# Side-chain replacements in a minibinder against a cupin type-2 domain-containing protein

The target was a bacterial cupin type-2 domain-containing protein.

Target sequence: MIAASIFDLPELIPDREILEILAQSQAIRLERIISTGQTTPRGQWYDQSEFEWVILLQGFAEISYEDGSQVNLQAGDYLLILPHQKHRVEFTSNNPPCIWLAIHYR

Starting binder sequence: SNQNPDEPTEKEITLMAAIEVLEQLIDELKYNPDMIVFDLSRESIIEFLKKVKEILERELEEEERRRRARKRRQ

Predicted starting complex, target first:
Amino acid sequence: MIAASIFDLPELIPDREILEILAQSQAIRLERIISTGQTTPRGQWYDQSEFEWVILLQGFAEISYEDGSQVNLQAGDYLLILPHQKHRVEFTSNNPPCIWLAIHYR
Amino acid sequence: SNQNPDEPTEKEITLMAAIEVLEQLIDELKYNPDMIVFDLSRESIIEFLKKVKEILERELEEEERRRRARKRRQ
């Protein structure tokens, strides 16, 4: 028997982020996200209604907020993103790939 | 604040909040039969979340030690 790992990458990594729901209830949704250089398209912002707690488990990334603030992340770093707090991904490392764990809750 | 002169740092508060969310998620996985789990076993996800929580707890302890060290110098 081979134990599955959240660090296991799929055999083929497409040009887009891979988002997987690992567990979900009415109250909480747990996702794994794999990024390999993807960034938020120019002129676009993420804007979501739930709280999001997200940790970078592997790789390097940069997030910016609408208020102009920026955060550089390395493995072990995390953020709490508030409802409707606009943010964008400015950078994600490809080697190694970024592996994120995100928890969405109300 | 004026009311709590030895208040935790912003990093400590953020770590405490993160640990609380992880505890809530672990509790949901253990005790909520309506939690739907995909691809991985419930037990595997719980074990992984506990490891992440342990990492954050160590970071919290380190930040508390750094805060206490700074307070001693003042």

All structures and binding outcomes described here were predicted by computation, and none was measured.

## D39F

The starting design served as the first reference, the best design so far against which a step was compared. D39F replaced a binder loop aspartate that had no steady contact with the target. The replacement was predicted to stabilize the complex and was carried forward. Phe39 lay against target Glu20, Ile21 and Leu22, probably covering strand surface that the short, charged side chain had left exposed.

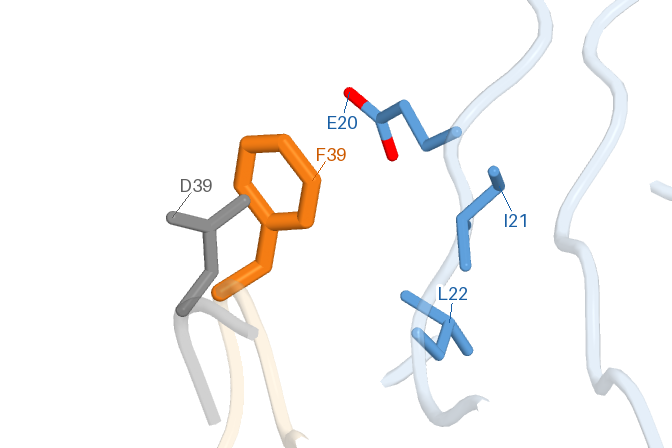
D39F beside target Glu20, Ile21 and Leu22, with the old side chain in gray, the new one in orange and target residues in blue. Here and below, any dashes link polar atoms that lie close in one sampled model; the text counts only contacts that most of the models share.

## L25Y

In binder helix 1, L25Y replaced a leucine nestled among target Ile28, Leu30 and Ile103. Strong destabilization of the complex was predicted, and leucine was kept. The variant could not be placed on the target with confidence. The aliphatic patch may have lacked room for a long ring ending in a polar hydroxyl.

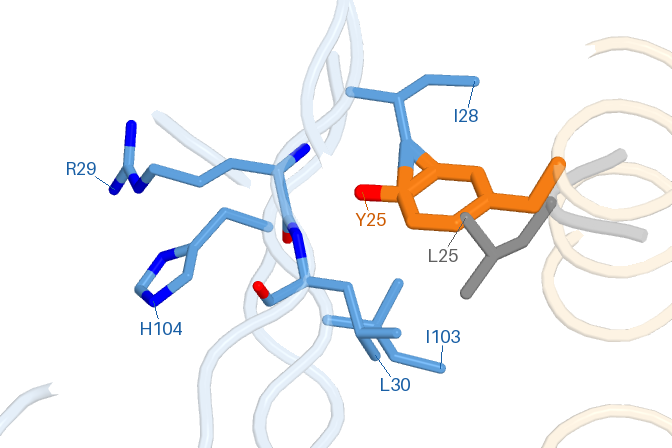
L25Y with target Ile28, Leu30 and Ile103.

## V21W

V21W put tryptophan in place of a helix 1 valine that contacted target Ile103 and Tyr105. This step was predicted to destabilize the complex greatly, so the reference stood. No reliable binding geometry emerged, but the indole was plausibly too large for the space that valine occupied.

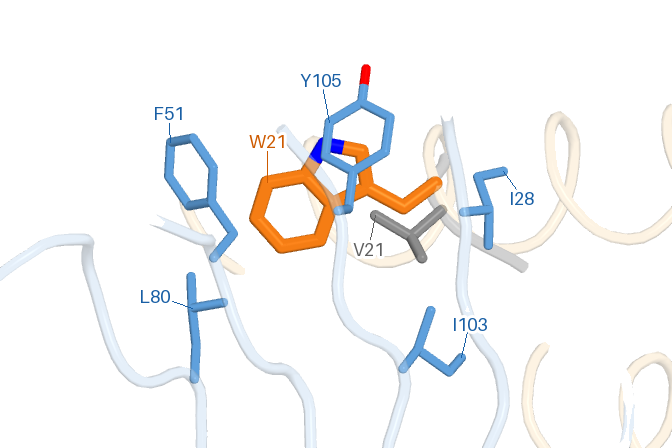
V21W among target Phe51, Leu80, Ile103 and Tyr105.

## L22E

The binder's Leu22, in helix 1, only grazed target Ile103. Its replacement, L22E, was predicted to destabilize the complex strongly and was dropped. Glu22 made marginal contact with target Trp53 and Ile103, while binder Leu40 gained contact with target Leu22. The likely cost was holding a carboxylate, which prefers water, beside a nonpolar surface.

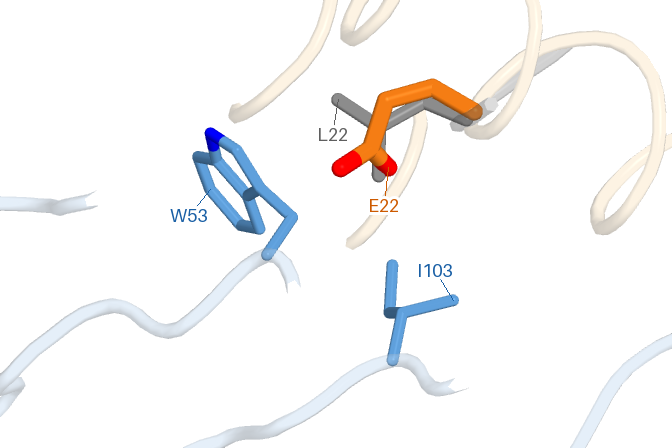
L22E near target Trp53 and Ile103.

## M35I

M35I altered a binder loop methionine that ran along target Ala23, Gln24 and Ser25. The predicted complex was much less stable, and methionine was retained. Ile35 touched the same residues, and binder Leu40 gained contact with target Leu22, so the contacts did not explain the loss. Branching close to the backbone may have suited this loop poorly.

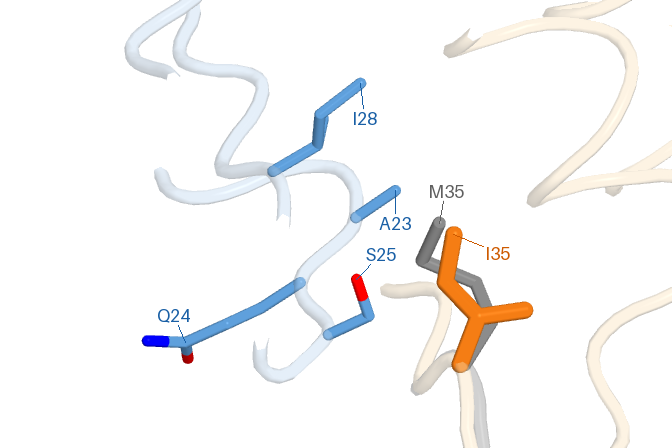
M35I alongside target Ala23, Gln24 and Ser25.

## L15F

L15F introduced an aromatic ring where a helix 1 leucine rested on target Tyr78. It was predicted to destabilize the complex severely and was not adopted. The variant's position on the target was uncertain. Although aromatic rings can pack well together, the rigid phenyl group may not have fitted here.

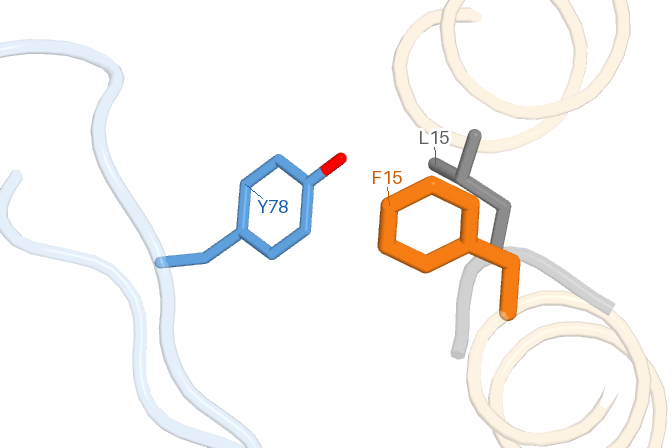
L15F next to target Tyr78.

## M35H

M35H exchanged the loop methionine lying on target Ala23, Gln24 and Ser25 for histidine. With a large destabilization predicted, the reference was unchanged. No dependable arrangement of the complex was obtained. A compact, polar ring presumably could not follow the strand as methionine's flexible chain did.

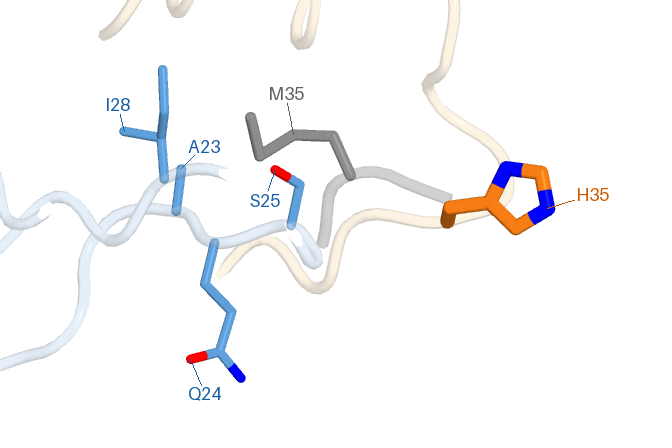
M35H with target Ala23, Gln24, Ser25 and Ile28.

## M35W

M35W placed tryptophan at the same binder position, where methionine met target Ala23, Gln24 and Ser25. This too was predicted to destabilize the complex strongly and was discarded. Its binding geometry remained unresolved. Taken with isoleucine and histidine, the result suggested that a slender, unbranched shape mattered more than hydrophobicity alone.

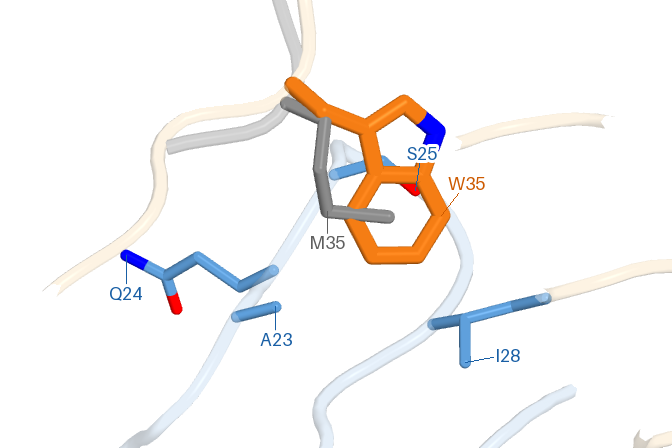
M35W beside target Ala23, Gln24, Ser25 and Ile28.

## F48L

In binder helix 2, F48L shortened a side chain that reached target Ile6, Leu57 and Leu101. The step was predicted to destabilize the complex, and phenylalanine stayed. Leu48 still met Ile6 and Leu101 but lost Leu57, suggesting that it underfilled the site. New contacts from binder Leu49 to target Leu30 and binder Val52 to target Trp53 apparently did not compensate.

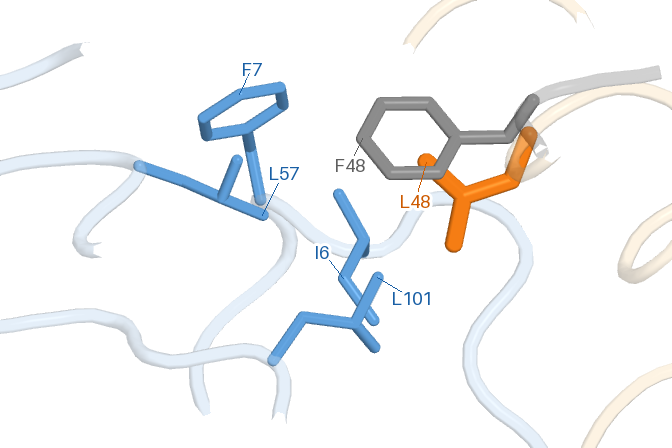
F48L among target Ile6, Phe7, Leu57 and Leu101.

## L40P

L40P replaced a binder loop leucine that touched target Ala4 and Ile6. Stabilization of the complex was predicted, and the variant became the reference. Pro40 kept both partners. Binder Ile45 gained target Leu30, whereas binder Val21 and Phe39 lost target Ile103 and Glu20, respectively. Proline restricts backbone rotation and may have held the loop in a shape suited to binding.

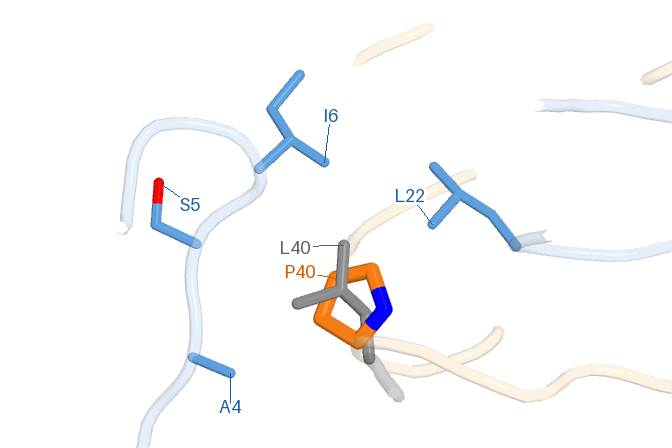
L40P near target Ala4, Ser5, Ile6 and Leu22.

## I55Y

I55Y changed a helix 2 isoleucine that had no persistent target contact. It was predicted to stabilize the complex and joined the reference. Tyr55 packed against the target's Ile55, Gly76 and Tyr78 and hydrogen-bonded to the Gly76 backbone. Contacts also shifted elsewhere, with binder helix 1 gaining some at target Ile103 and losing some at target Ile28. The benefit probably came from tyrosine's reach, which brought a ring and a hydroxyl to the target surface.

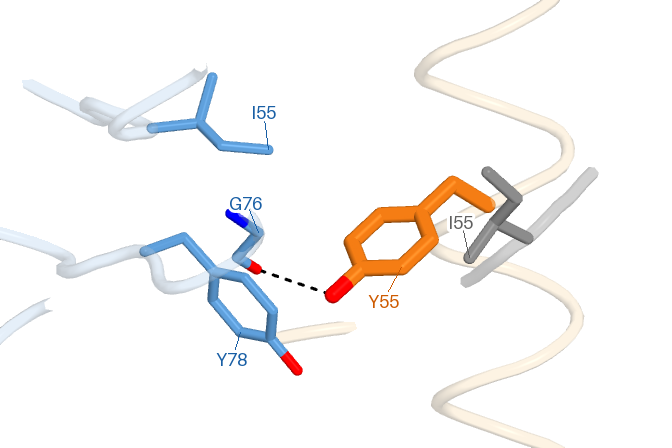
I55Y with target Ile55, Gly76 and Tyr78.

## L56S

The neighboring binder leucine, which leaned on target Trp53 and Tyr78, was replaced in L56S. The complex was predicted to be destabilized, and the replacement was set aside. Ser56 had no steady target contact, although binder Thr14 gained one with target Tyr78. Serine was likely too short and polar to cover the aromatic pair.

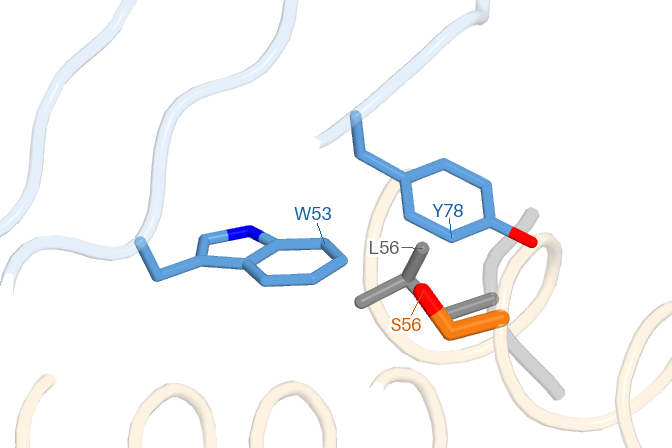
L56S beside target Trp53 and Tyr78.

## E28G

E28G removed a helix 1 side chain that hydrogen-bonded to target Ser25. Predicted stability was essentially unchanged, and the reference kept glutamate. Gly28 made no lasting contact, which implied that the bond contributed little, as is common where water competes for polar groups.

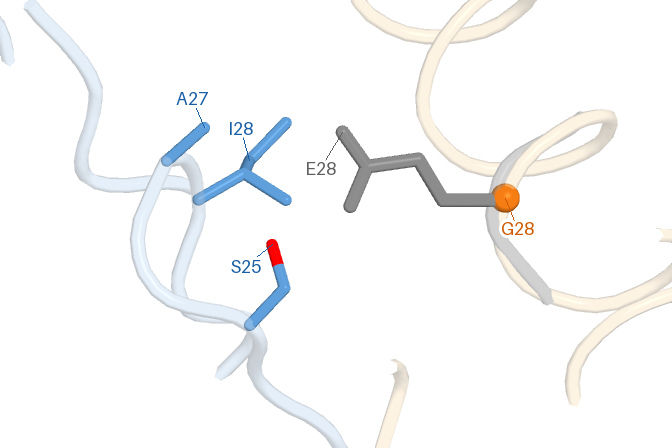
E28G near target Ser25, Ala27 and Ile28.

## A18G

A18G deleted a helix 1 methyl group that sat against target Trp53. This replacement was predicted to stabilize the complex and was carried forward. Gly18 scarcely touched Trp53, and binder Val52 lost its contact there. However, binder Thr14 gained a backbone hydrogen bond with Trp53 and packing against target Tyr78 and Leu79. Removing the methyl may have let the helix settle closer, outweighing glycine's usual cost in a helix.

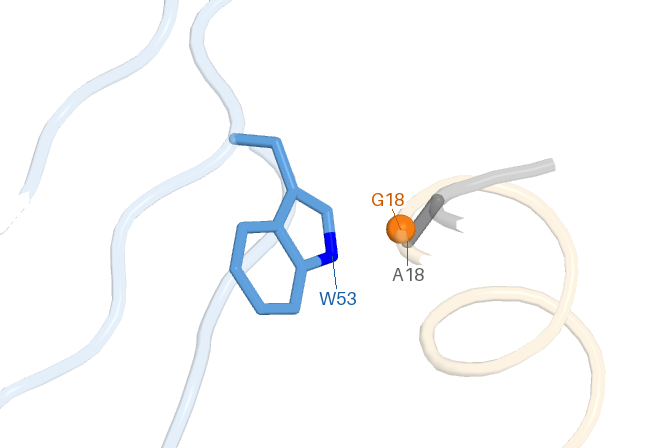
A18G next to target Trp53.

## L22S

L22S put serine in place of binder Leu22, which by now packed against target Ile103. The predicted complex was about as stable as before, so leucine remained. Ser22 had no steady target contact, and binder Leu49 lost target Leu30. Leucine's packing thus seemed dispensable, pointing to charge as glutamate's problem, although that step had used an earlier reference.

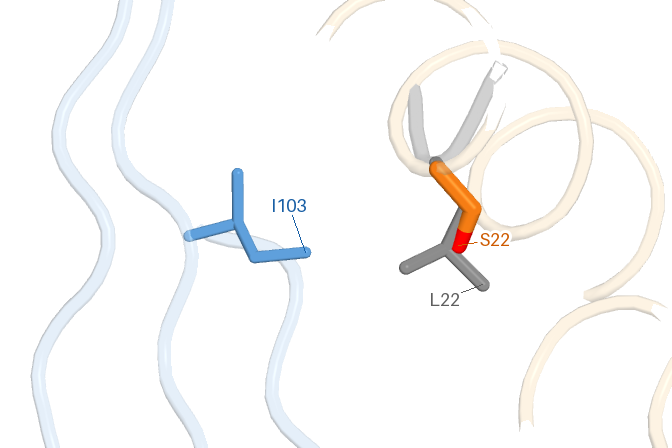
L22S with target Ile103.

## L15Y

L15Y replaced the helix 1 leucine on target Tyr78 with tyrosine. A large destabilization of the complex was predicted, and the reference was retained. Tyr15 both packed against Tyr78 and hydrogen-bonded to it, but binder Glu59 lost its own bond to that residue and binder Thr14 lost target Leu79. As with phenylalanine, a ring here may have crowded the surrounding interface.

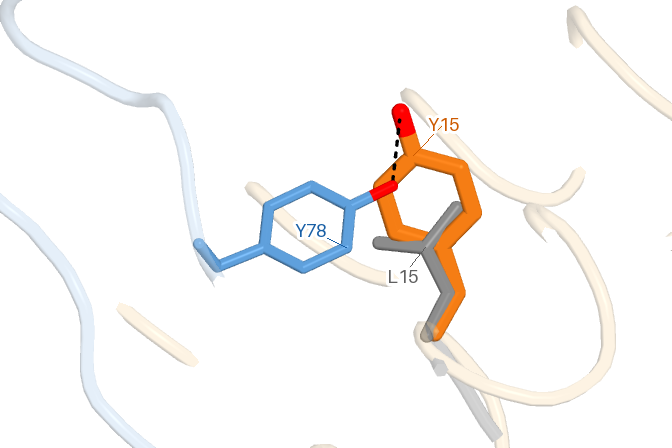
L15Y beside target Tyr78.

## L49F

In helix 2, L49F enlarged a side chain that contacted target Leu30. It was predicted to destabilize the complex and was not kept. Phe49 reached target Leu101 as well as Leu30, and binder Ile45 shifted from target Leu22 to Leu30. Binder Thr14 lost its hydrogen bond with target Trp53, and binder Leu22 lost target Ile103. The added bulk perhaps displaced helix 1.

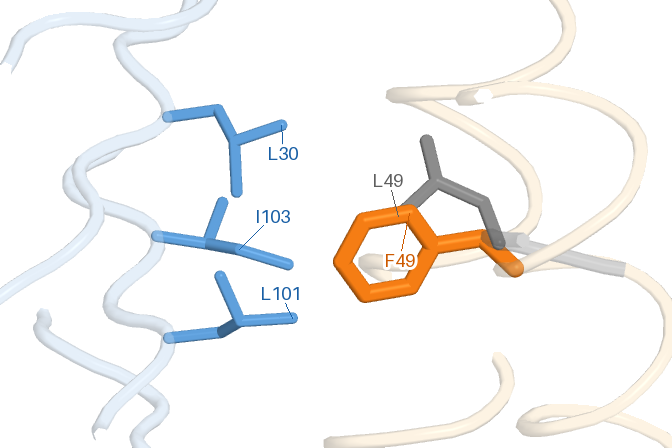
L49F among target Leu30, Leu101 and Ile103.

## L29I

L29I swapped a helix 1 leucine that brushed target Ala23 for its isomer. No appreciable change in stability was predicted, and the reference stood. Ile29 was equally peripheral, which probably explained the tolerance, although binder Phe38 lost contact with target Gln24.

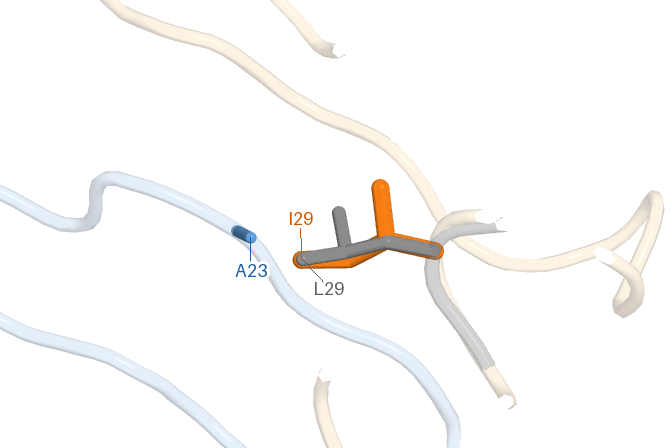
L29I near target Ala23.

## A18G/D39F/L40P/I55Y

The best design of the series combined A18G/D39F/L40P/I55Y. Its interface was modelled with confidence, and its complex was predicted to be far more stable than that of the starting design.

Final binder sequence: SNQNPDEPTEKEITLMAGIEVLEQLIDELKYNPDMIVFFPSRESIIEFLKKVKEYLERELEEEERRRRARKRRQ

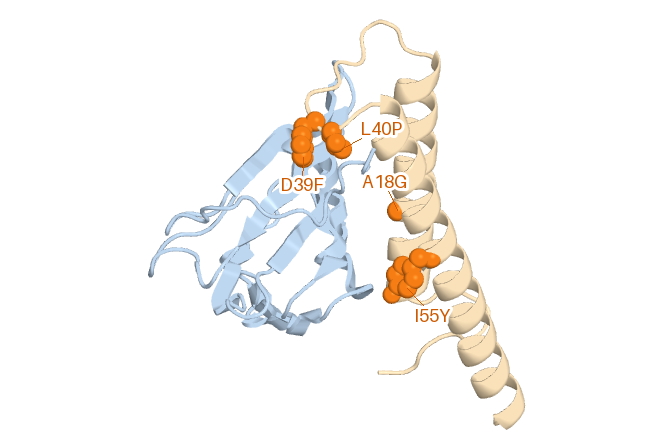
The whole final complex, with the target in pale blue, the binder in pale orange and side chains that differ from the start as orange spheres.

The predictions favored a binder that covered the target's nonpolar strand surface with closely fitted side chains. In helix 1, this meant aliphatic residues: Leu15 on target Tyr78, Val21 on target Trp53, Ile103 and Tyr105, and Leu25 on target Ile28, Leu30 and Ile103. Glycine was preferred to alanine at position 18. In helix 2, the favored residues were an aromatic Phe48 reaching target Leu57, a hydrophobic Leu56 on target Trp53 and Tyr78, and a Tyr55 able to bond to the backbone of target Gly76.

The binder loop formed backbone hydrogen bonds with target Leu22 and Gln24, and was predicted to do best with flexible Met35, aromatic Phe39 and rigid Pro40. Binder positions 22, 28 and 29 tolerated serine, glycine and isoleucine, respectively. The predictions disfavored aromatic rings at binder positions 15, 21, 25 and 49, branched or cyclic side chains at 35, a negative charge at 22, and smaller side chains at 48 and 56.